Side-chain swaps in a minibinder against a YwqH-like family protein

The target is a YwqH-like family protein from an unclassified Peribacillus.

Target sequence: MSYLTDLQSELTLKKQQVEKLKTCKHELDSLQGEFLQNERVVTKPALSSQTWHGTLATDFTEVREDLELAYKDLSQSQLNAAITAIENKIMSLQSEITSLETRITAEIERLAREEEEKRRQEKLRKD

Starting binder sequence: DLLDFLASGSPAGRIFMVAIANILKDSPKGKEIAREIAEQAKEQTDDPEYKESLQEVIDALSQ

The two are predicted to dock like this:
């Protein structure tokens, strides 16, 4: 019973971890969409004295390519890597869940055989 | 447009603001540009929590 209870508790925790990671992946997918929706304002910014102070508009032009590269790195490279890492962890946890389900079934069957043997021995003793 | 995005308080805008600061902090001119962008975003945003976050960015760029 203690070993079986430990296996069942571990299974529950891993299922909870999978659900939390699925929520996290959904949030990262949404964030990536937000980056894509706003890409134009980074690659084709309106630079005017009415929206930016004069020398700042000129200074921004000097760094624009660096900022565009950083935006693409965040929205594509870094977010894709994070999403892939989450997907890989989900797959790993699902594999562990399958293994735990098999081990739980085996332990239930082991306990059932043990109970049958106890009953058989008790019958023989009463004789 | 860009300033509107950075001042919006959206998750993507806030993350990109921090990225701008990190990229530009390595030179005195870059620090000045990033600080000014953060100050204008702070002045424009309506979100008090984001204003505090932007002040932290400004303070870090002012060292």
């Amino acid at each position: 019973m203690s070993y079986l209870t430990d296996l069942q508790s571990e299974l529950t925790l891993k299922k909870q971890q999978v659900e939390k990671l699925k929520t996290c992946k959904h949030e990262l997918d949404s964030l990536q969409g937000e980056f894509l929706q706003n890409e134009r304002v980074v690659t084709k910014p309106a630079l005017s004295s009415q929206t930016w102070h004069g020398t700042l508009a000129t200074d921004f032009t000097e760094v624009r390519e660096d900022l565009e590269l950083a935006y693409k790195d965040l929205s594509q490279s870094q977010l894709n890597a994070a999403i892939t890492a989450i997907e890989n962890k989900i797959m790993s946890l699902q594999s562990e869940i399958t293994s735990l389900e098999t081990r739980i079934t085996a332990e239930i069957e082991r306990l059932a055989r043990e109970e049958e043997e106890k009953r058989r021995q008790e019958k023989l003793r009463k004789d | 447009d860009l300033l509107d995005f950075l001042a919006s308080g959206s998750p993507a805008g806030r993350i990109f603001m921090v990225a701008i600061a990190n990229i530009l902090k390595d030179s005195p001119k870059g620090k000045e540009i990033a600080r000014e962008i953060a100050e204008q975003a702070k002045e424009q945003t309506d979100d008090p929590e984001y204003k505090e976050s932007l002040q932290e960015v400004i303070d870090a760029l002012s060292q």

All structures and outcomes here are computed predictions about the binding interface, not laboratory measurements.

1. What does p.Ile23Val, in helix 2 of the starting binder, do to binding? Prediction: The modelled interface improves. Ile23 rests against target Ala70, whereas the shorter valine only grazes target Asp66, Leu67 and Ala70. Elsewhere, binder Leu3 gains contact with target Trp52, and binder Gln40 with target Leu56, so the smaller side chain may let the binder settle more favorably. This design becomes the template, the running best on which swaps are made and judged.

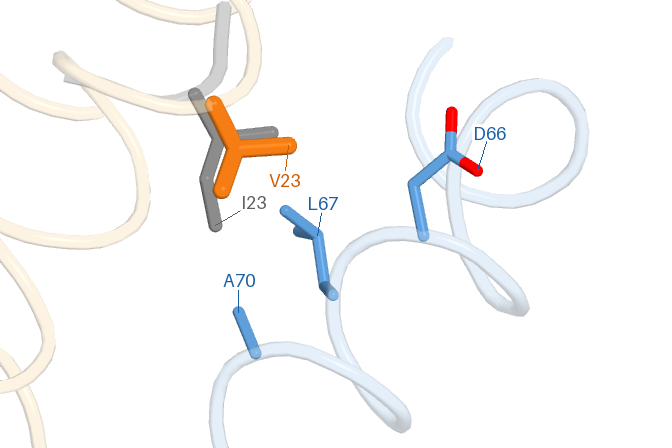
The p.Ile23Val swap, with the old side chain in gray, the new one in orange, and target Asp66, Leu67 and Ala70 in blue. Each close-up shows one of several predicted models, with close polar atoms joined by dashes; the text goes by what most predictions agree on, which may be fewer bonds.

2. How does the design fare with p.Leu24Ala, one residue along helix 2? Prediction: It is expected to be a weaker binder. Leu24 lies against target Val63 and Leu67, while alanine makes no consistent contact. Binder Lys29 now packs against target Asp59, but binder Leu2 loses target Trp52 and binder Gln40 loses target Leu56. A methyl group is probably too short to cover the hydrophobic patch. The template keeps Leu24.

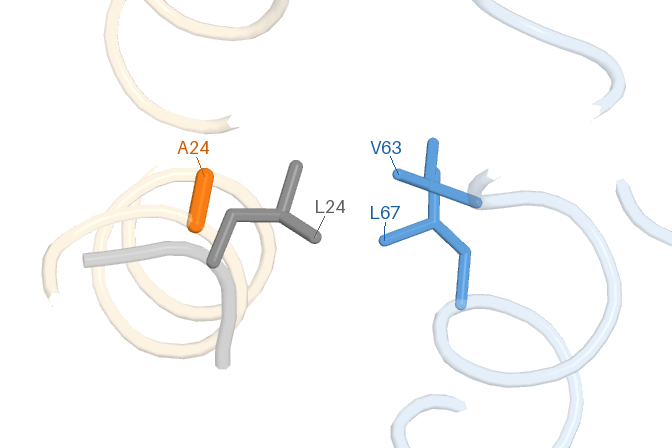
The p.Leu24Ala swap beside target Val63 and Leu67.

3. What follows from p.Phe5Asn in binder helix 1? Prediction: The swap is predicted to impair binding severely. Phe5 sits against target Asn38 and Tyr71, and with asparagine the binder cannot be placed reliably on the target. There are no new contacts to interpret, but a small polar amide is plausibly a poor substitute for the ring's broad packing surface. Phe5 stays.

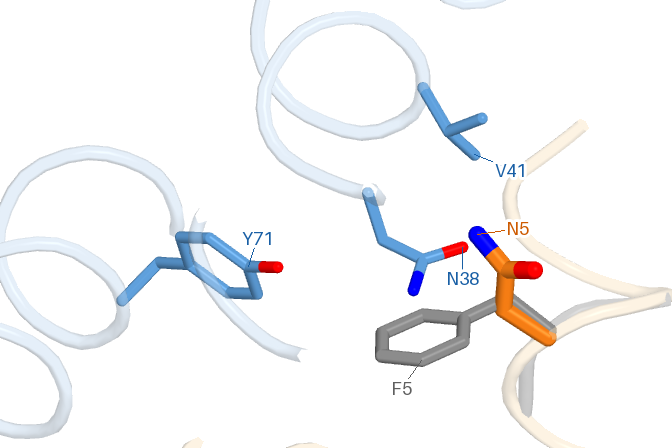
The p.Phe5Asn variant laid onto the template's pose, with target Asn38, Val41 and Tyr71.

4. Does moving a side-chain branch, with p.Ile20Leu in binder helix 2, change anything? Prediction: The modelled interface deteriorates. Isoleucine and leucine each touch target Leu67, so the contacts do not explain the difference. The residues are equal in size, and leucine's branching may simply fit this space less comfortably. The template is unchanged.

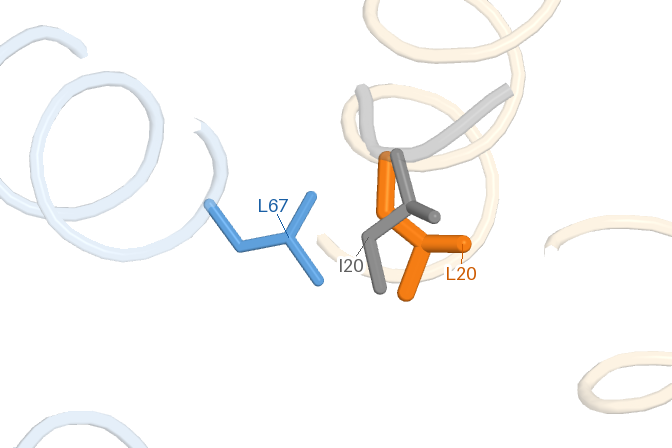
The p.Ile20Leu swap next to target Leu67.

5. What happens when p.Leu24Phe puts an aromatic ring on binder helix 2? Prediction: The swap is expected to reduce affinity. Phenylalanine keeps leucine's contacts with target Val63 and Leu67 and also reaches target Asp66, while binder Phe16 picks up target Ala70. Wider contact need not mean a better fit: the ring may be too bulky here, or may shield the charged aspartate from water. Leu24 is retained.

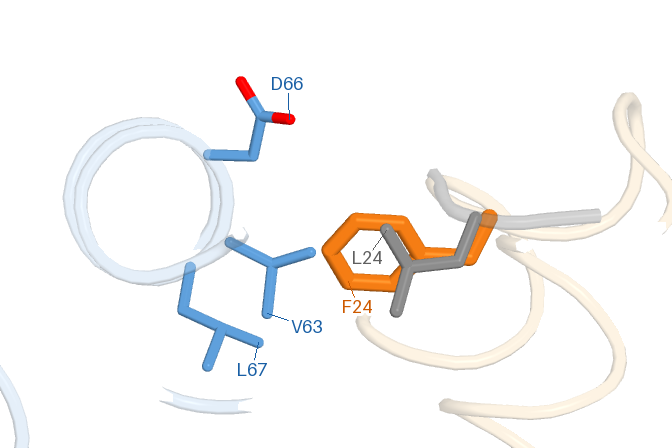
The p.Leu24Phe swap with target Val63, Asp66 and Leu67.

6. How does p.Ile20Ala, in binder helix 2, compare with the template? Prediction: Modelled binding is about the same. Alanine only brushes target Leu67, against which isoleucine packs, and binder Val23 gains contact with target Asp66. Either the packing at position 20 contributes little or the new contact compensates. This suggests that leucine's trouble in design 4 lies in its shape. The template keeps Ile20.

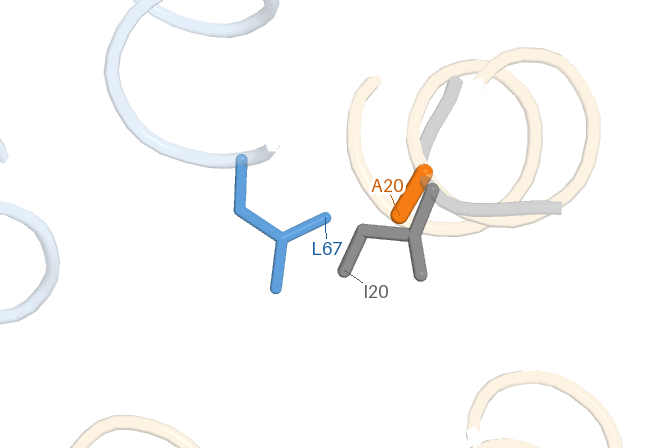
The p.Ile20Ala swap near target Leu67.

7. What is the effect of exchanging isomers with p.Leu24Ile in binder helix 2? Prediction: This swap is predicted to impair binding. Isoleucine still meets target Val63 but loses leucine's contact with target Leu67, although binder Val23 gains target Ala70. With alanine, phenylalanine and isoleucine all falling short, the site appears to favor leucine's particular reach and branching. Leu24 remains.

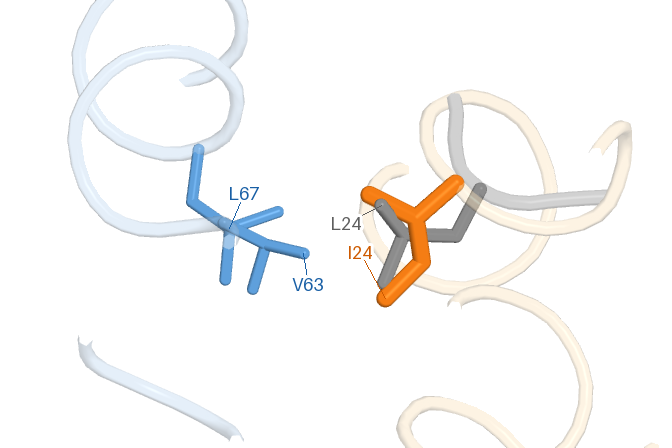
The p.Leu24Ile swap alongside target Val63 and Leu67.

8. How does the interface respond to p.Phe16Val in binder helix 2? Prediction: The design is expected to be a much weaker binder. Phe16 nestles among target Val42, Leu67 and Tyr71, bridging residues far apart in sequence. The valine design has no dependable bound arrangement. Valine is hydrophobic too, but probably too short to fill the space the ring occupies. The swap is dropped.

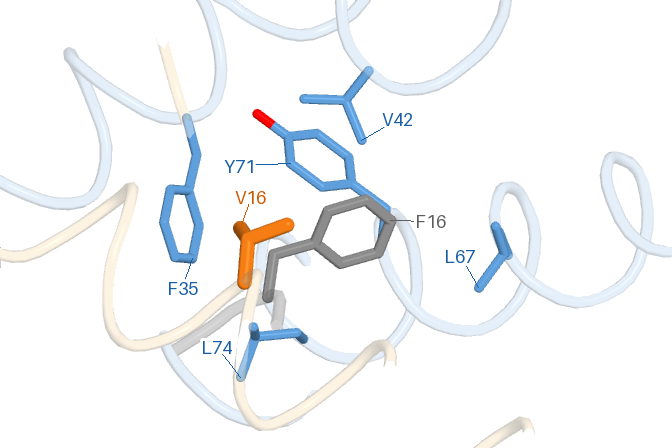
The p.Phe16Val swap among target Phe35, Val42, Leu67, Tyr71 and Leu74.

9. What comes of lengthening a side chain in binder helix 2 with p.Ala12Met? Prediction: The modelled interface deteriorates sharply. Ala12 fits against target Glu34 and Phe35, and with methionine the binder's placement becomes uncertain. When a side chain as short as alanine already touches the target, there is often little spare room, so methionine probably crowds the surfaces apart. The template keeps Ala12.

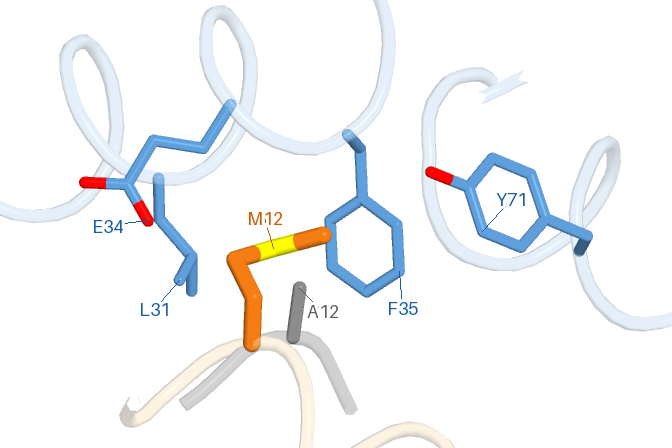
The p.Ala12Met swap with target Leu31, Glu34, Phe35 and Tyr71.

10. What does p.Phe16Arg do in binder helix 2? Prediction: It is expected to reduce affinity greatly. In place of a complex with the ring against target Val42, Leu67 and Tyr71, no trustworthy arrangement emerges. Arginine has the length that valine lacks, but burying its positive charge in such largely nonpolar surroundings is likely to be costly. Phe16 stays.

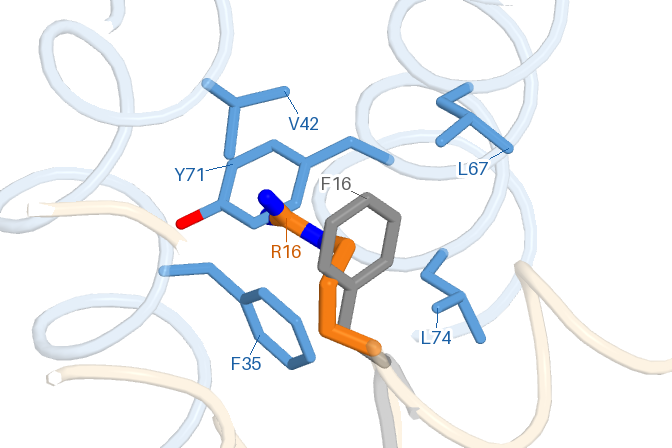
The p.Phe16Arg variant overlaid on the template's pose, with target Phe35, Val42, Leu67, Tyr71 and Leu74.

11. How does a design carrying p.Ile15Phe in helix 2 perform? Prediction: It is expected to be a weaker binder. Ile15 contacts target Leu31, Phe35 and Leu74, of which phenylalanine retains only Leu31. A salt bridge appears between binder Lys29 and target Glu62, but apparently does not offset the loss. The flat, rigid ring seems to match this hydrophobic cluster less well than a compact branched chain. Ile15 is kept.

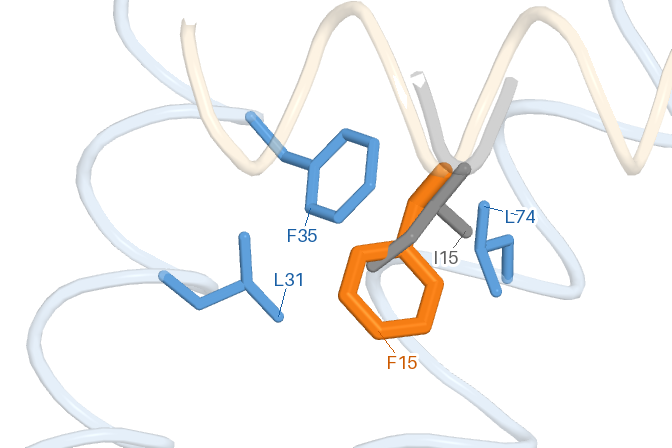
The p.Ile15Phe swap beside target Leu31, Phe35 and Leu74.

12. What is the result of p.Leu3Phe in binder helix 1? Prediction: The swap is predicted to improve binding. Leu3 touches target Trp52, and phenylalanine extends that contact to target Leu56. Binder Gln40 trades its packing against target Leu56 for a hydrogen bond to the backbone of target Thr51. Binder Val23 also settles against target Leu67, while binder Ala19 loses target Leu74. The ring plausibly helps by covering more nonpolar surface. This design becomes the template, carrying Phe3 and Val23.

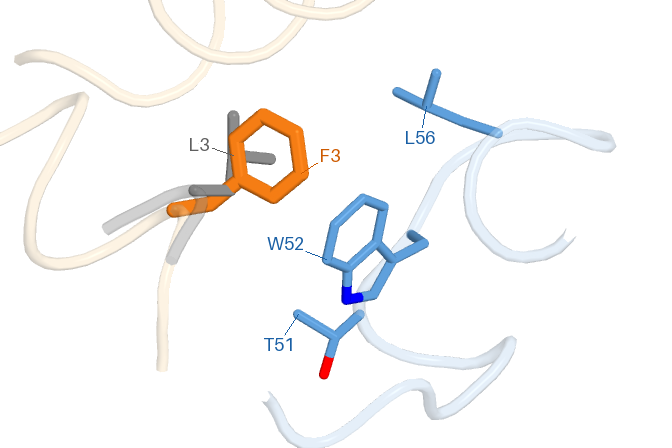
The p.Leu3Phe swap with target Thr51, Trp52 and Leu56.

13. What about p.Leu2Tyr, next door in binder helix 1? Prediction: It is expected to enhance affinity. Tyrosine preserves leucine's contacts with target Trp52 and Phe60 and adds target Val41, Val42 and Pro45. Binder Phe5 loses target Val41, and the salt bridge from binder Lys29 to target Asp59 disappears. The ring's broader packing across helix and loop residues probably outweighs those losses. Tyr2 joins the template.

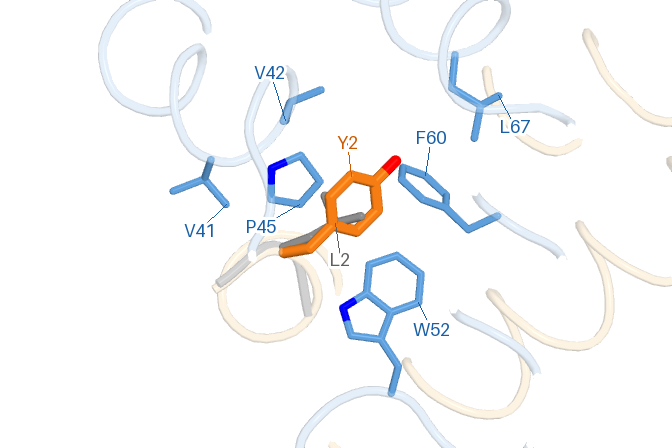
The p.Leu2Tyr swap among target Val41, Val42, Pro45, Trp52 and Phe60.

14. How does adding a hydroxyl with p.Phe16Tyr, in binder helix 2, affect the design? Prediction: Expected affinity is essentially unchanged. Tyrosine keeps the ring's contacts with target Val42, Leu67 and Tyr71 and forms a hydrogen bond to the Leu67 backbone. Binder Glu43 gains a hydrogen bond to target His53, while binder Tyr2 loses target Val41. The new bonds may only repay the cost of taking polar groups out of water. The template keeps Phe16.

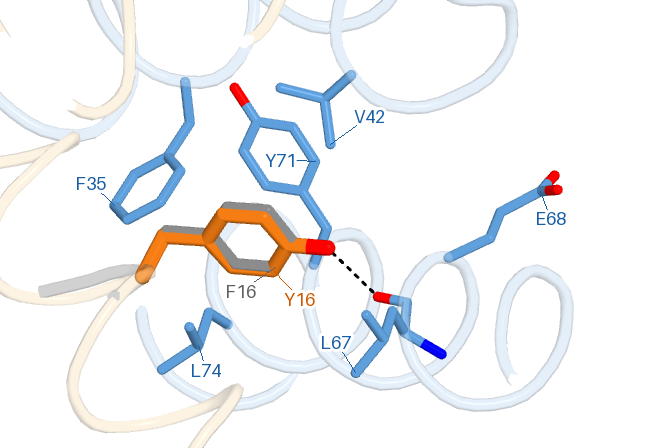
The p.Phe16Tyr swap with target Phe35, Val42, Leu67, Glu68, Tyr71 and Leu74.

15. What happens with p.Phe16Lys at the same binder position? Prediction: The swap is predicted to impair binding severely. Whereas phenylalanine sits against target Val42, Leu67 and Tyr71, the lysine design cannot be positioned with any certainty. Together with the valine, arginine and tyrosine designs, this suggests that the site calls for a large, uncharged ring. Phe16 remains.

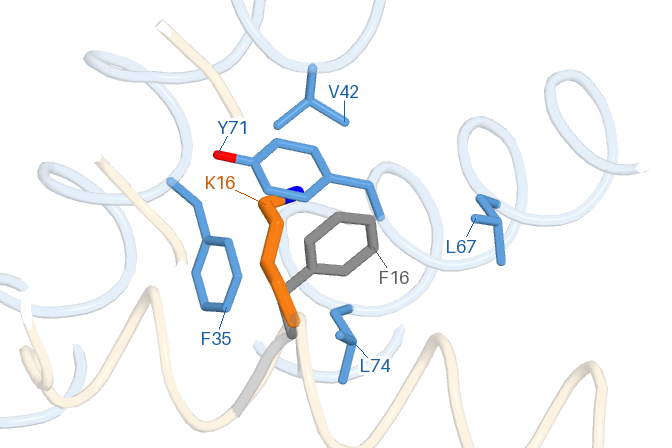
The p.Phe16Lys variant laid onto the template's pose, with target Phe35, Val42, Leu67, Tyr71 and Leu74.

16. What follows when p.Phe3Gly removes a side chain from binder helix 1? Prediction: The modelled interface deteriorates. Phe3 covers target Trp52 and Leu56, whereas glycine hardly reaches Trp52. Binder Glu36 and Ile37 also lose target Leu56, and binder Phe5 loses target Val42. In return, binder Tyr2 and target Ala46 form a hydrogen bond between their backbones, binder Leu6 meets target Trp52, and binder Pro11 meets target Glu34. These gains seem not to replace the ring, and glycine may also loosen the helix. Phe3 stays.

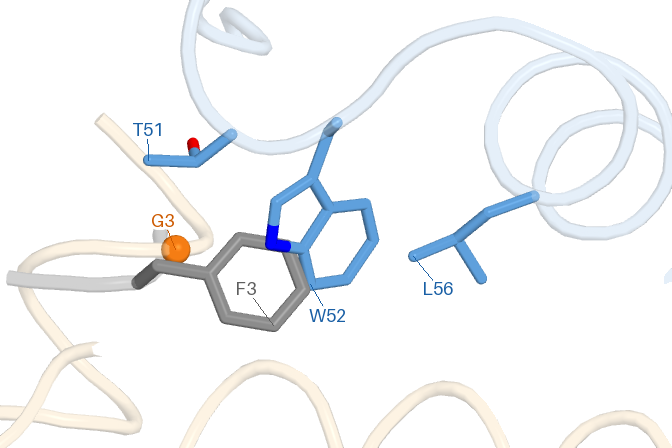
The p.Phe3Gly swap near target Thr51, Trp52 and Leu56.

17. What does p.Ala41Val do in binder helix 3? Prediction: Modelled binding stays about level. Neither alanine nor valine makes a persistent contact with the target, which probably explains why the added bulk matters so little. The template keeps Ala41.

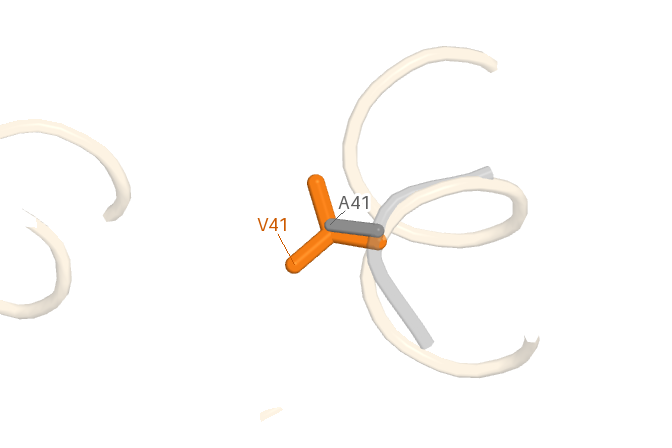
The p.Ala41Val swap, with no target residue near enough to be drawn.

The best design overall is design 13, which combines p.Ile23Val, p.Leu3Phe and p.Leu2Tyr. It is expected to be a much stronger binder than the starting design, and its interface is predicted with confidence.

Final binder sequence: DYFDFLASGSPAGRIFMVAIANVLKDSPKGKEIAREIAEQAKEQTDDPEYKESLQEVIDALSQ

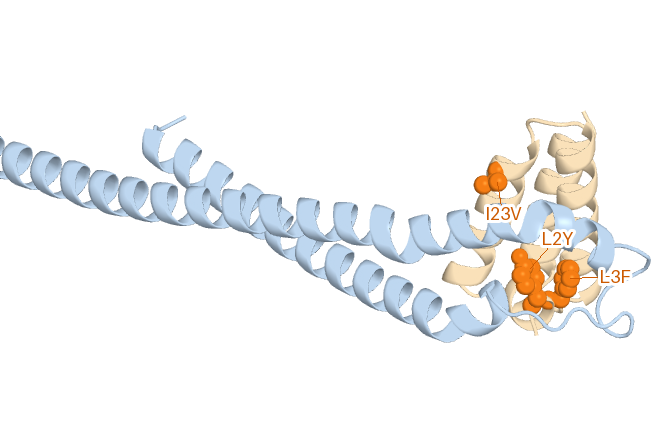
The whole final complex, with the target in pale blue, the binder in pale orange, and the side chains from p.Leu2Tyr, p.Leu3Phe and p.Ile23Val as orange spheres.

Against this target, the predictions favor a closely fitted, mostly hydrophobic binding face. On binder helix 1 they favor aromatic rings: Tyr2 spanning target Val41, Val42, Pro45, Trp52 and Phe60, Phe3 over target Trp52 and Leu56, and Phe5 against target Asn38, Val42 and Tyr71.

On binder helix 2, they favor phenylalanine or tyrosine at position 16, facing target Val42, Leu67 and Tyr71. Around it they prefer a small Ala12 against target Glu34 and Phe35, a branched Ile15 among target Leu31, Phe35 and Leu74, valine over isoleucine at position 23, and Leu24 across target Val63 and Leu67. Binder position 20 accepts isoleucine or alanine. In helix 3, binder Ile33 and Ile37 add packing, Lys29 forms a salt bridge with target Glu62, and binder Gln40 hydrogen bonds to the backbone of target Thr51 and His53, though no swap tests their importance.

The predictions argue most strongly against a charged or short side chain at binder position 16, a small polar one at 5, and a long one at 12. They also disfavor glycine at 3, phenylalanine at 15, leucine at 20, and alanine, isoleucine or phenylalanine at 24. Added bulk is predicted to help only where its shape suits the target's surface.